Interviewer: A proline in one helix of our target, an ArsR family transcriptional regulator from Aquificota, sits ringed by nanobody side chains.

The target sequence is: MMEEQTFENNRWQDEEFLEENADLLKALAHPSRLKIIGFLSSGKKCVKHIWEALDLPQPNVSQHLSVLRNKGILGYKREGSIVCYYIKNKKALEIYKLLLKED

The starting nanobody is: DVQLVESGGGLVQPGGSLRLSCAASGFTSSTLYMGWFRQAPGKEREFIGAIDVSGGSTFYAVSVKGRFTISRDNSKNTLYLQMNSLRPEDTAVYYCAAITLDAETGPLLDYWGQGTLVTVSS

Predicted structure:
């Protein structure tokens, strides 16, 4: 048996698979959104800390959080009077980790 | 529901000026910011600038700082974008937006207008 055959290679014709992953890549394809993923890679962060870490105007950060949330990449959790965000889609984290690797 | 309607777009020559308006209705006390975004063909919507509704502080993207000015007429719930020294690169559909405080998710960019086209061409 060929153990290297555990992953089927015919998914390049699966339109739903291709569209979903292209949408994921489009959502990550922005420097500010990659920065958010990197900041959240160590665990959840509350919105105020995300604003501070990005050093961008709060409305600008809110735009990027909305993109990532609407695509299911980030989840959120209310903790008392504050809201914190975390990486919900682990593929996004794995893509980010791949980008950190040296060639 | 907050409703946003942009107006004032049009054709303008490089170096010219244009003033956009955004009429807001359904405005609530939970609105934190009002702002402007733009989308050029084939590109993602880009943040231009915003105003803090309560404090009046303004924020601008580096690409437009010094050329664009955001102001608000509180009595009419109208947001303005004064665009000066326009360049061909400023050609885009311009959108007004509102960021509201949602008790569950925090500040979200929830409300968009339909957009107004600005074309900068000689």
């Amino acid at each position: 048996m060929m153990e290297e055959q555990t992953f089927e290679n015919n998914r390049w014709q699966d339109e739903e698979f291709l569209e979903e992953n292209a949408d994921l890549l489009k959502a990550l394809a922005h420097p500010s959104r990659l920065k958010i993923i990197g900041f959240l890679s160590s665990g959840k962060k509350c919105v105020k800390h995300i604003w501070e870490a990005l050093d961008l105007p709060q409305p600008n950060v809110s735009q990027h959080l909305s993109v990532l949330r609407n695509k299911g990449i980030l989840g959120y959790k209310r903790e008392g009077s504050i809201v914190c965000y975390y990486i919900k889609n682990k593929k996004a984290l794995e893509i980010y980790k791949l980008l950190l690797k040296e060639d | 529901d907050v409703q946003l309607v942009e107006s004032g777009g049009g054709l303008v020559q490089p170096g010219g000026s244009l003033r956009l308006s955004c009429a807001a209705s359904g405005f609530t006390s939970s609105t934190l910011y009002m702002g402007w975004f733009r989308q050029a063909p084939g590109k993602e919507r880009e943040f231009i600038g915003a105003i803090d509704v309560s404090g009046g502080s303004t924020f601008y993207a580096v690409s437009v700082k010094g050329r664009f000015t955001i102001s608000r007429d509180n009595s009419k719930n109208t947001l303005y974008l004064q665009m000066n020294s326009l360049r061909p690169e400023d050609t885009a559909v311009y959108y007004c937006a509102a960021i509201t405080l949602d008790a569950e998710t925090g500040p979200l960019l929830d409300y968009w207008g339909q957009g107004t086209l600005v074309t900068v061409s000689s």

How should we read the results?

Designer: Nothing here is measured; structures and binding effects alike are predictions. That proline is target P59, with numbering sequential along each chain rather than by antibody convention. Mutations are always in the binder.

Interviewer: In CDR3, the third binding loop, I99 rests on target P59, G106 grazes target V83, and P107 meets target W51. What do I99L, G106A and P107G do together?

Designer: Predicted affinity holds steady, so the start remains the running best. The pose shifts, and A106 takes over T105's contacts with target Y76 and Y85, perhaps an even trade.

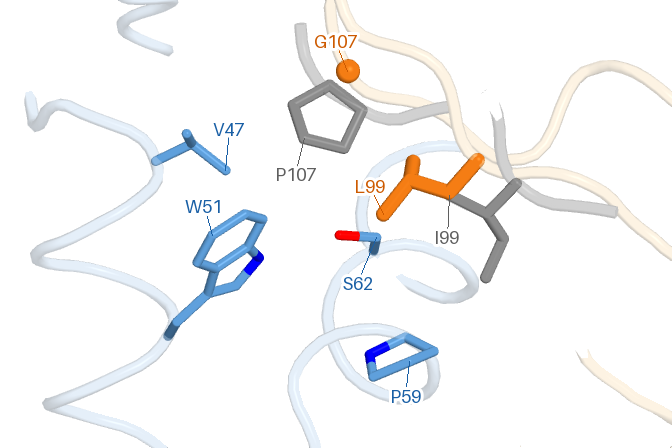
I99L and P107G near target W51 and P59, with old side chains gray, new ones orange and target residues blue. Dashes in these pictures mark polar contacts in a single prediction; only those that persist from model to model count as bonds in the text.

Interviewer: L108 lies against target R69. L108V: keep or toss?

Designer: Keep; predicted binding improves, making this the running best. Valine still meets R69, and P107 gains target V47, so the shorter side chain may let the loop settle.

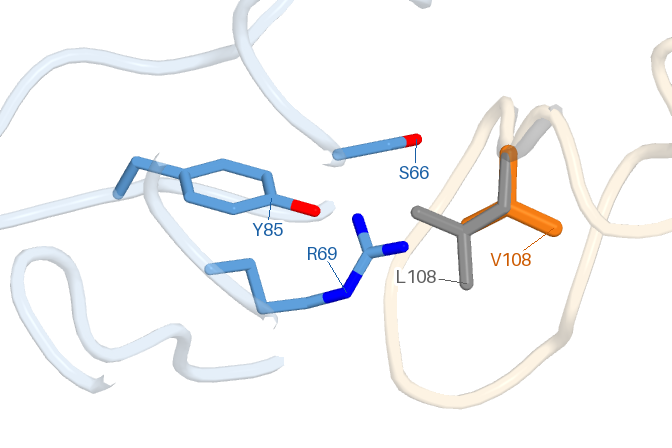
L108V beside target S66, R69 and Y85.

Interviewer: I99 now touches target P59 and S62. Does the I99L mutant retain less affinity than the running best?

Designer: No, it is predicted to retain about the same, and is set aside. Leucine keeps P59 and exchanges S62 for target Q58, apparently an equivalent fit.

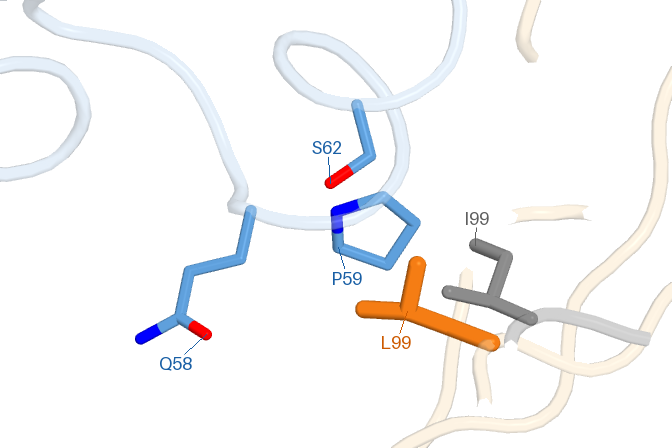
I99L beside target Q58, P59 and S62.

Interviewer: D110 only brushes target R69. Should D110F increase affinity?

Designer: No; little change is expected, so aspartate stays. In a shifted pose, the ring covers target S62, Q63 and S66, but T105 loses target R69, Y76 and Y85, possibly cancelling the gain.

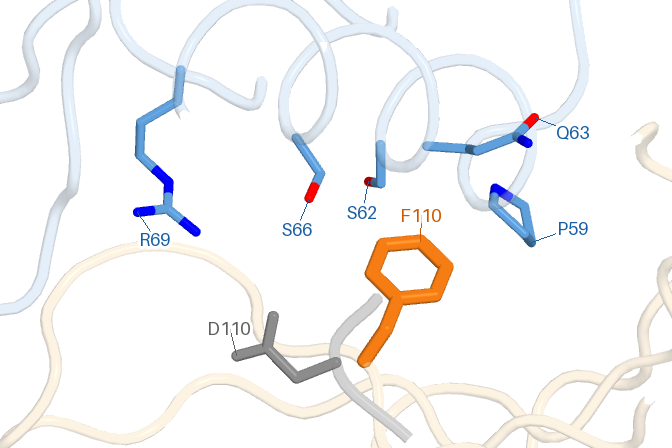
D110F with target S62, Q63, S66 and R69.

Interviewer: I99 contacts target P59 and S62, P107 target V47 and W51, and V108 target R69. How do you rate I99L, P107I and V108L together?

Designer: They help predicted binding and become the running best. The pose moves, placing I107 against target R69, Y76 and V83. L108's backbone hydrogen-bonds to R69, and D110 bonds to target S66. Removing proline may free the loop, though no mutation earns the credit alone.

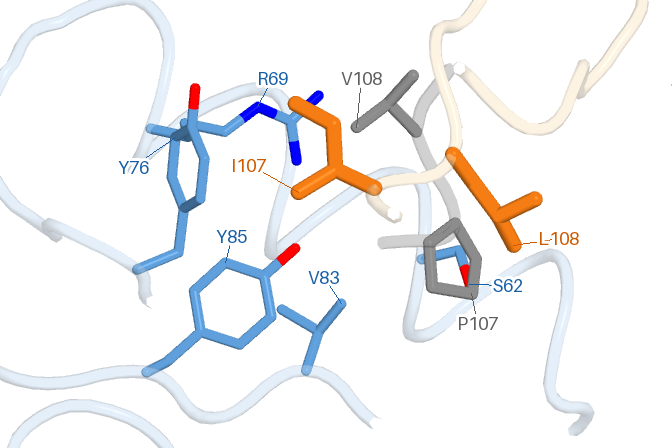
P107I and V108L near target R69, Y76 and V83, with the old binder laid onto the new pose.

Interviewer: L101 has no stable partner, T105 leans on target Y76, and D110 bonds to target S66. Could L101F, T105L and D110E cost some grip?

Designer: Yes, the modelled grip loosens sharply. The mutant cannot be placed reliably, so contacts offer no explanation.

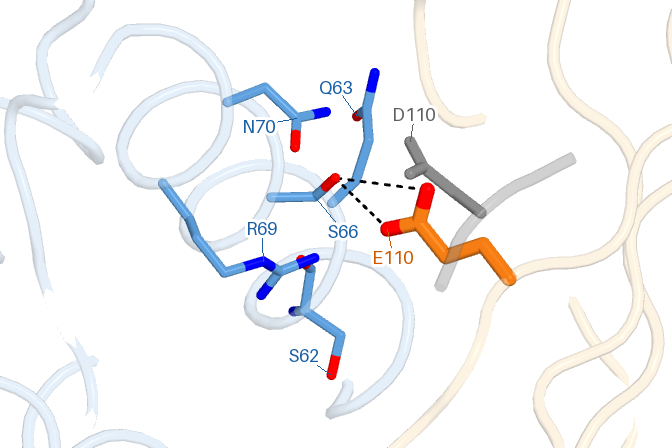
D110E near target S62, Q63 and S66.

Interviewer: A50, in CDR2, touches target P59, while I107 meets target R69, Y76 and V83. What follows from A50L with I107E?

Designer: Predicted affinity falls steeply, leaving no dependable pose. Leucine might crowd the proline, or glutamate might spoil nonpolar packing.

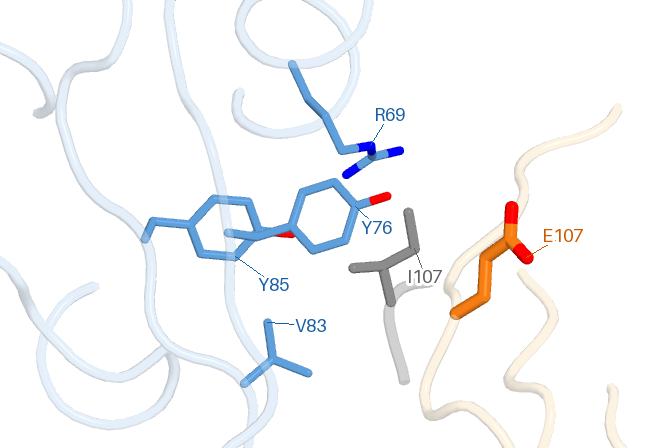
I107E, laid onto the earlier pose, near target R69, Y76 and V83.

Interviewer: Binder F59 sits on target P57, L99 on target P59, and G106 skims target R78 and V83. Keep or toss F59V, L99K and G106D?

Designer: Toss; predicted binding is far worse and the placement uncertain. Burying lysine against proline could be costly, but the other mutations are suspects too.

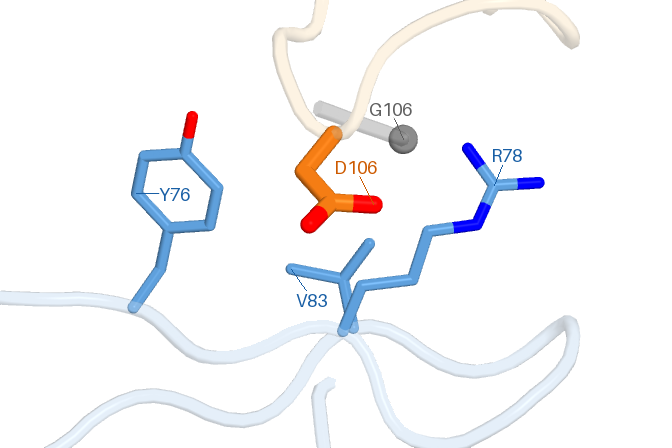
G106D near target Y76, R78 and V83.

Interviewer: Y33, in CDR1, bonds to target Q58 and touches target P59; L108 and D110 bond to target R69 and S66, respectively. With Y33I, L108V and D110L, is less affinity retained?

Designer: Yes, much less is predicted. No trustworthy pose emerges, though losing the hydrogen-bonding side chains at 33 and 110 may contribute.

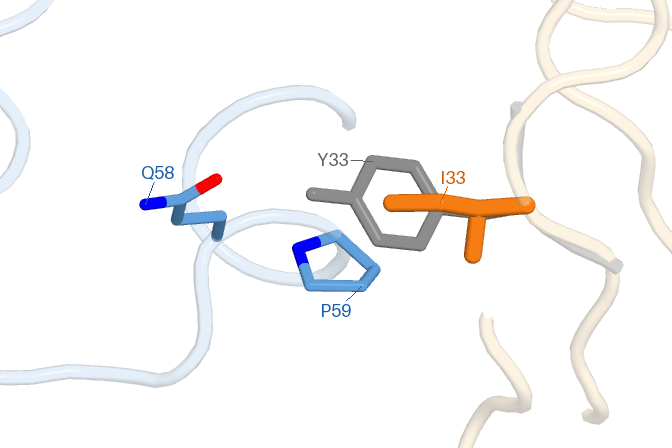
Y33I, overlaid on the earlier pose, beside target Q58 and P59.

Interviewer: G106 hardly reaches target R78 and V83. Is G106E alone expected to increase affinity?

Designer: No; a large decrease is expected, with no clear pose. Despite the nearby arginine, this loop position may tolerate negative charge poorly.

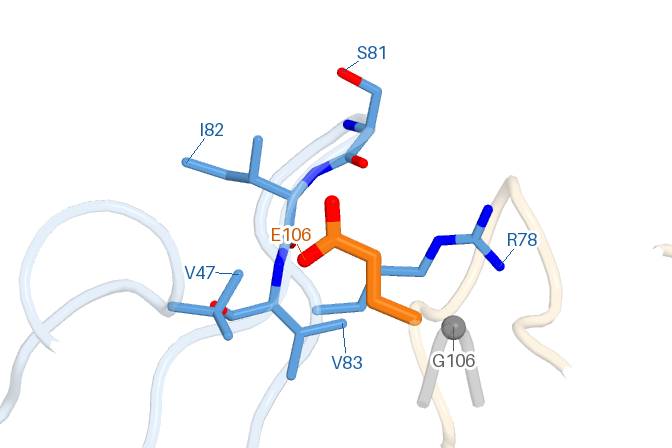
G106E, placed on the earlier pose, near target R78, S81 and V83.

Interviewer: E104 grazes target R78, and T105 rests on target Y76. Do E104P and T105D help, hurt or neither?

Designer: They hurt predicted binding and are dropped. D105 adds a hydrogen bond to Y76, so contacts don't explain the loss; proline may restrict the backbone.

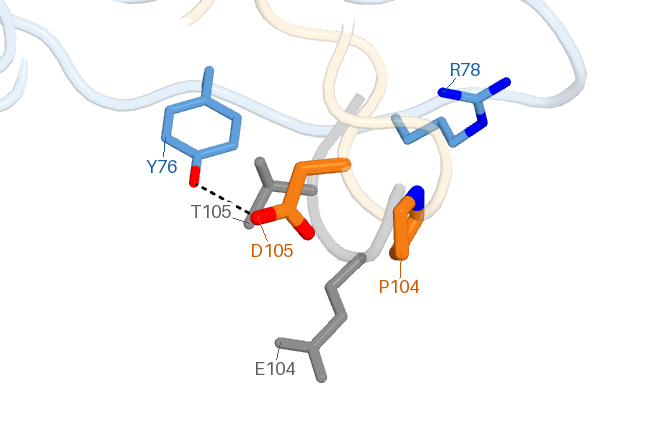
E104P and T105D beside target Y76 and R78.

Interviewer: I107 nestles among target R69, Y76 and V83, while L109 now lacks a consistent contact. Could I107D with L109Y loosen the grip?

Designer: Yes, greatly in the prediction, and the pose is unresolved. Both mutants with an acid at 107 fare badly, suggesting a hydrophobic preference, although neither isolates it.

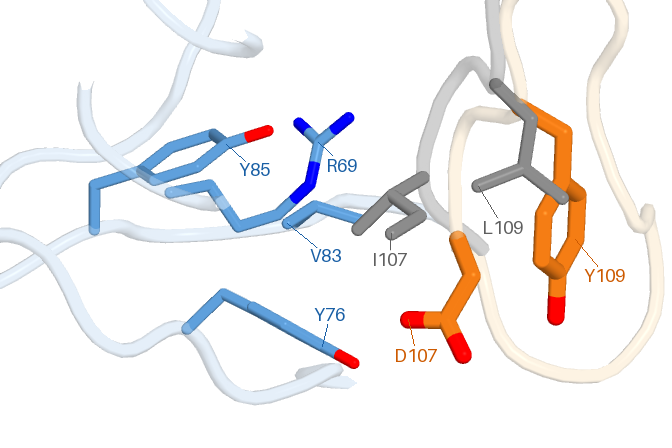
I107D and L109Y, laid onto the earlier pose, near target R69, Y76 and V83.

Interviewer: L99 meets target P59, T105 meets target Y76, and G106 brushes target R78 and V83. How does affinity respond to L99I, T105W and G106E?

Designer: Computed affinity drops a long way, without a credible pose. G106E does that alone, so it may be explanation enough.

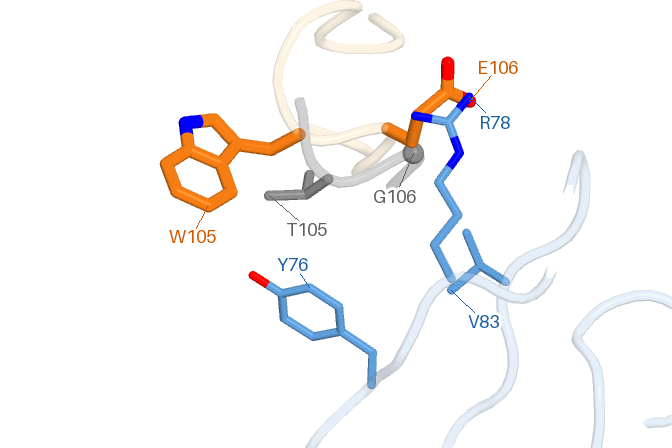
T105W and G106E, overlaid on the earlier pose, near target Y76, R78 and V83.

Interviewer: T105 still touches target Y76, and D110 bonds to target S66. T105D with D110F: keep or toss?

Designer: Keep; predicted binding improves, giving a new running best. D105 packs against Y76 and hydrogen-bonds to it. F110 spreads across target S62, Q63 and S66, while binder W112 loses Q63. Neither mutation comes with a gain in its earlier setting, so the benefit may depend on their pairing or the repositioned loop.

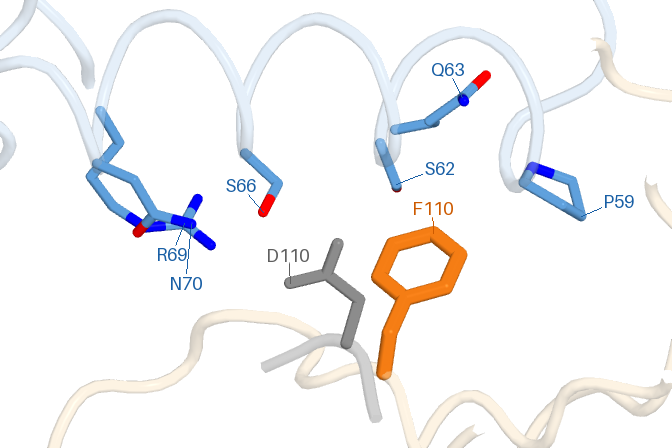
D110F alongside target S62, Q63 and S66.

Interviewer: A103 bonds through its backbone to target R78. Does the A103Q mutant retain less affinity?

Designer: No, predicted affinity is about level, and alanine stays. The bond persists, presumably because it needs no particular side chain.

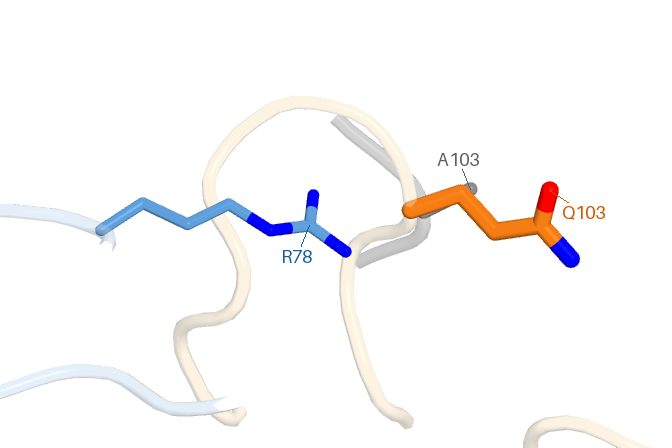
A103Q beside target R78.

Interviewer: A103 and E104 both make backbone bonds to target R78, and G106 skims target R78 and V83. Should A103E, E104Q and G106Q raise affinity?

Designer: No; no real change is expected, and the running best stands. Position 103 loses its bond, 104 keeps its own, and Q106 leans on R78. Glycine therefore seems dispensable in this setting.

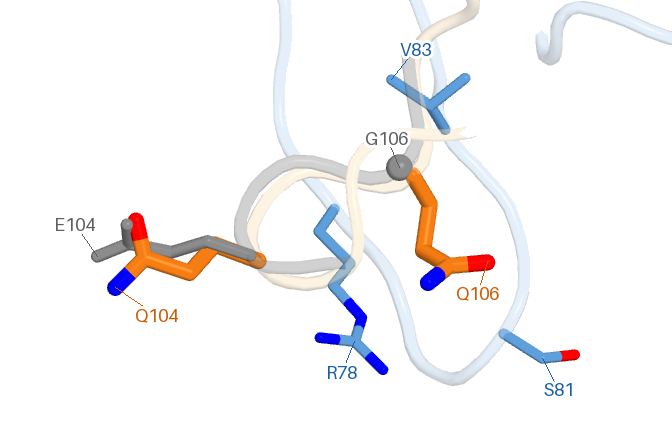
E104Q and G106Q near target R78, S81 and V83.

Interviewer: Binder F59 covers target P57, and D105 bonds to target Y76. What is your rating of F59I with D105I?

Designer: Neutral for predicted binding, so neither is adopted. Both isoleucines keep those partners, while F47 gains target P59 and I107 regains target V83. Extra packing may offset the lost hydrogen bond.

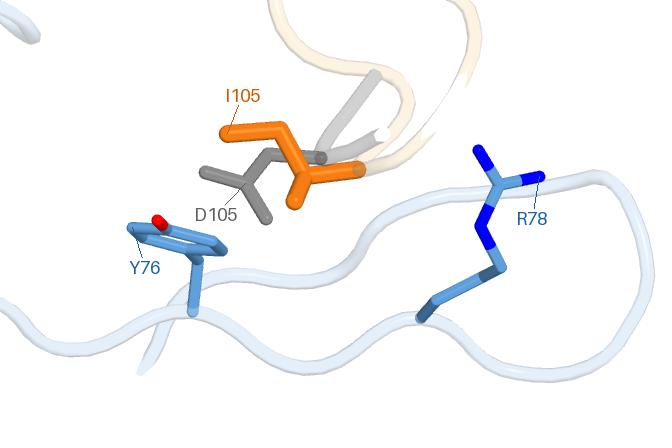
D105I beside target Y76 and R78.

Interviewer: Again, F59 lies on target P57 and G106 grazes target R78 and V83. Could F59Y with G106Q cost any grip?

Designer: No, the modelled grip stays much as before, as does the running best. Tyrosine keeps P57, Q106 meets R78 and I107 reaches V83, perhaps balancing A103's lost bond to R78.

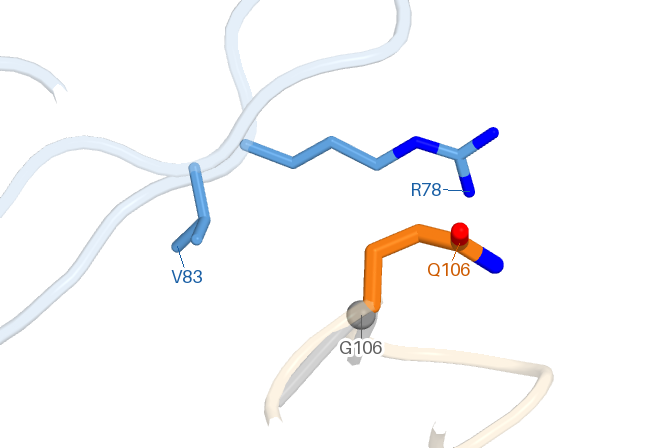
G106Q beside target R78 and V83.

Interviewer: Which design comes out best overall?

Designer: The one carrying I99L, T105D, P107I and D110F. Its predicted binding is far better than the start's, with moderate confidence in the interface.

Its sequence is: DVQLVESGGGLVQPGGSLRLSCAASGFTSSTLYMGWFRQAPGKEREFIGAIDVSGGSTFYAVSVKGRFTISRDNSKNTLYLQMNSLRPEDTAVYYCAALTLDAEDGILLFYWGQGTLVTVSS

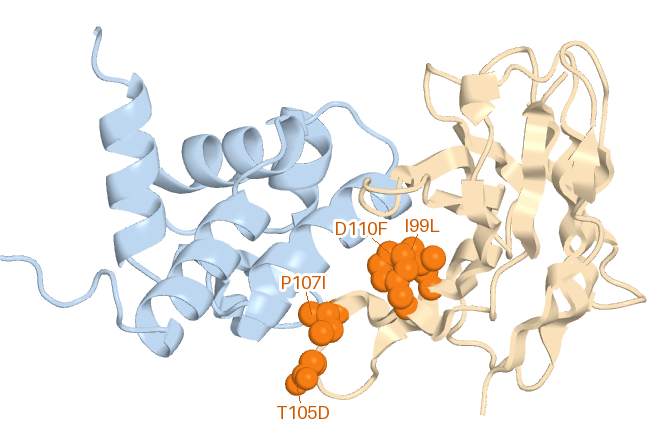
The final complex, with the target pale blue, the binder pale orange and side chains that differ from the start as orange spheres.

Interviewer: What does this target want from a binder?

Designer: The predictions favor hydrophobic cover for target P57 and P59, supplied by binder Y33, F47, A50, F59 and L99. Binder position 59 also appears to accept isoleucine or tyrosine. Y33 adds a hydrogen bond to target Q58. In the framework, F37 meets target Q63 and E44 forms a salt bridge with target R33, though neither is varied.

In CDR3, they favor isoleucine at 107 against target R69 and Y76, and phenylalanine at 110 along target S62, Q63 and S66, each gaining only alongside other mutations. Position 105 can meet target Y76 with aspartate or isoleucine, while the backbone at 103 and 104 holds target R78.

They argue against glutamate at 106, although glutamine passes in a later setting. Less certainly, because those mutations come in groups, they disfavor aspartate at 106, acids at 107, lysine at 99, bulk at 50, proline at 104 and giving up Y33.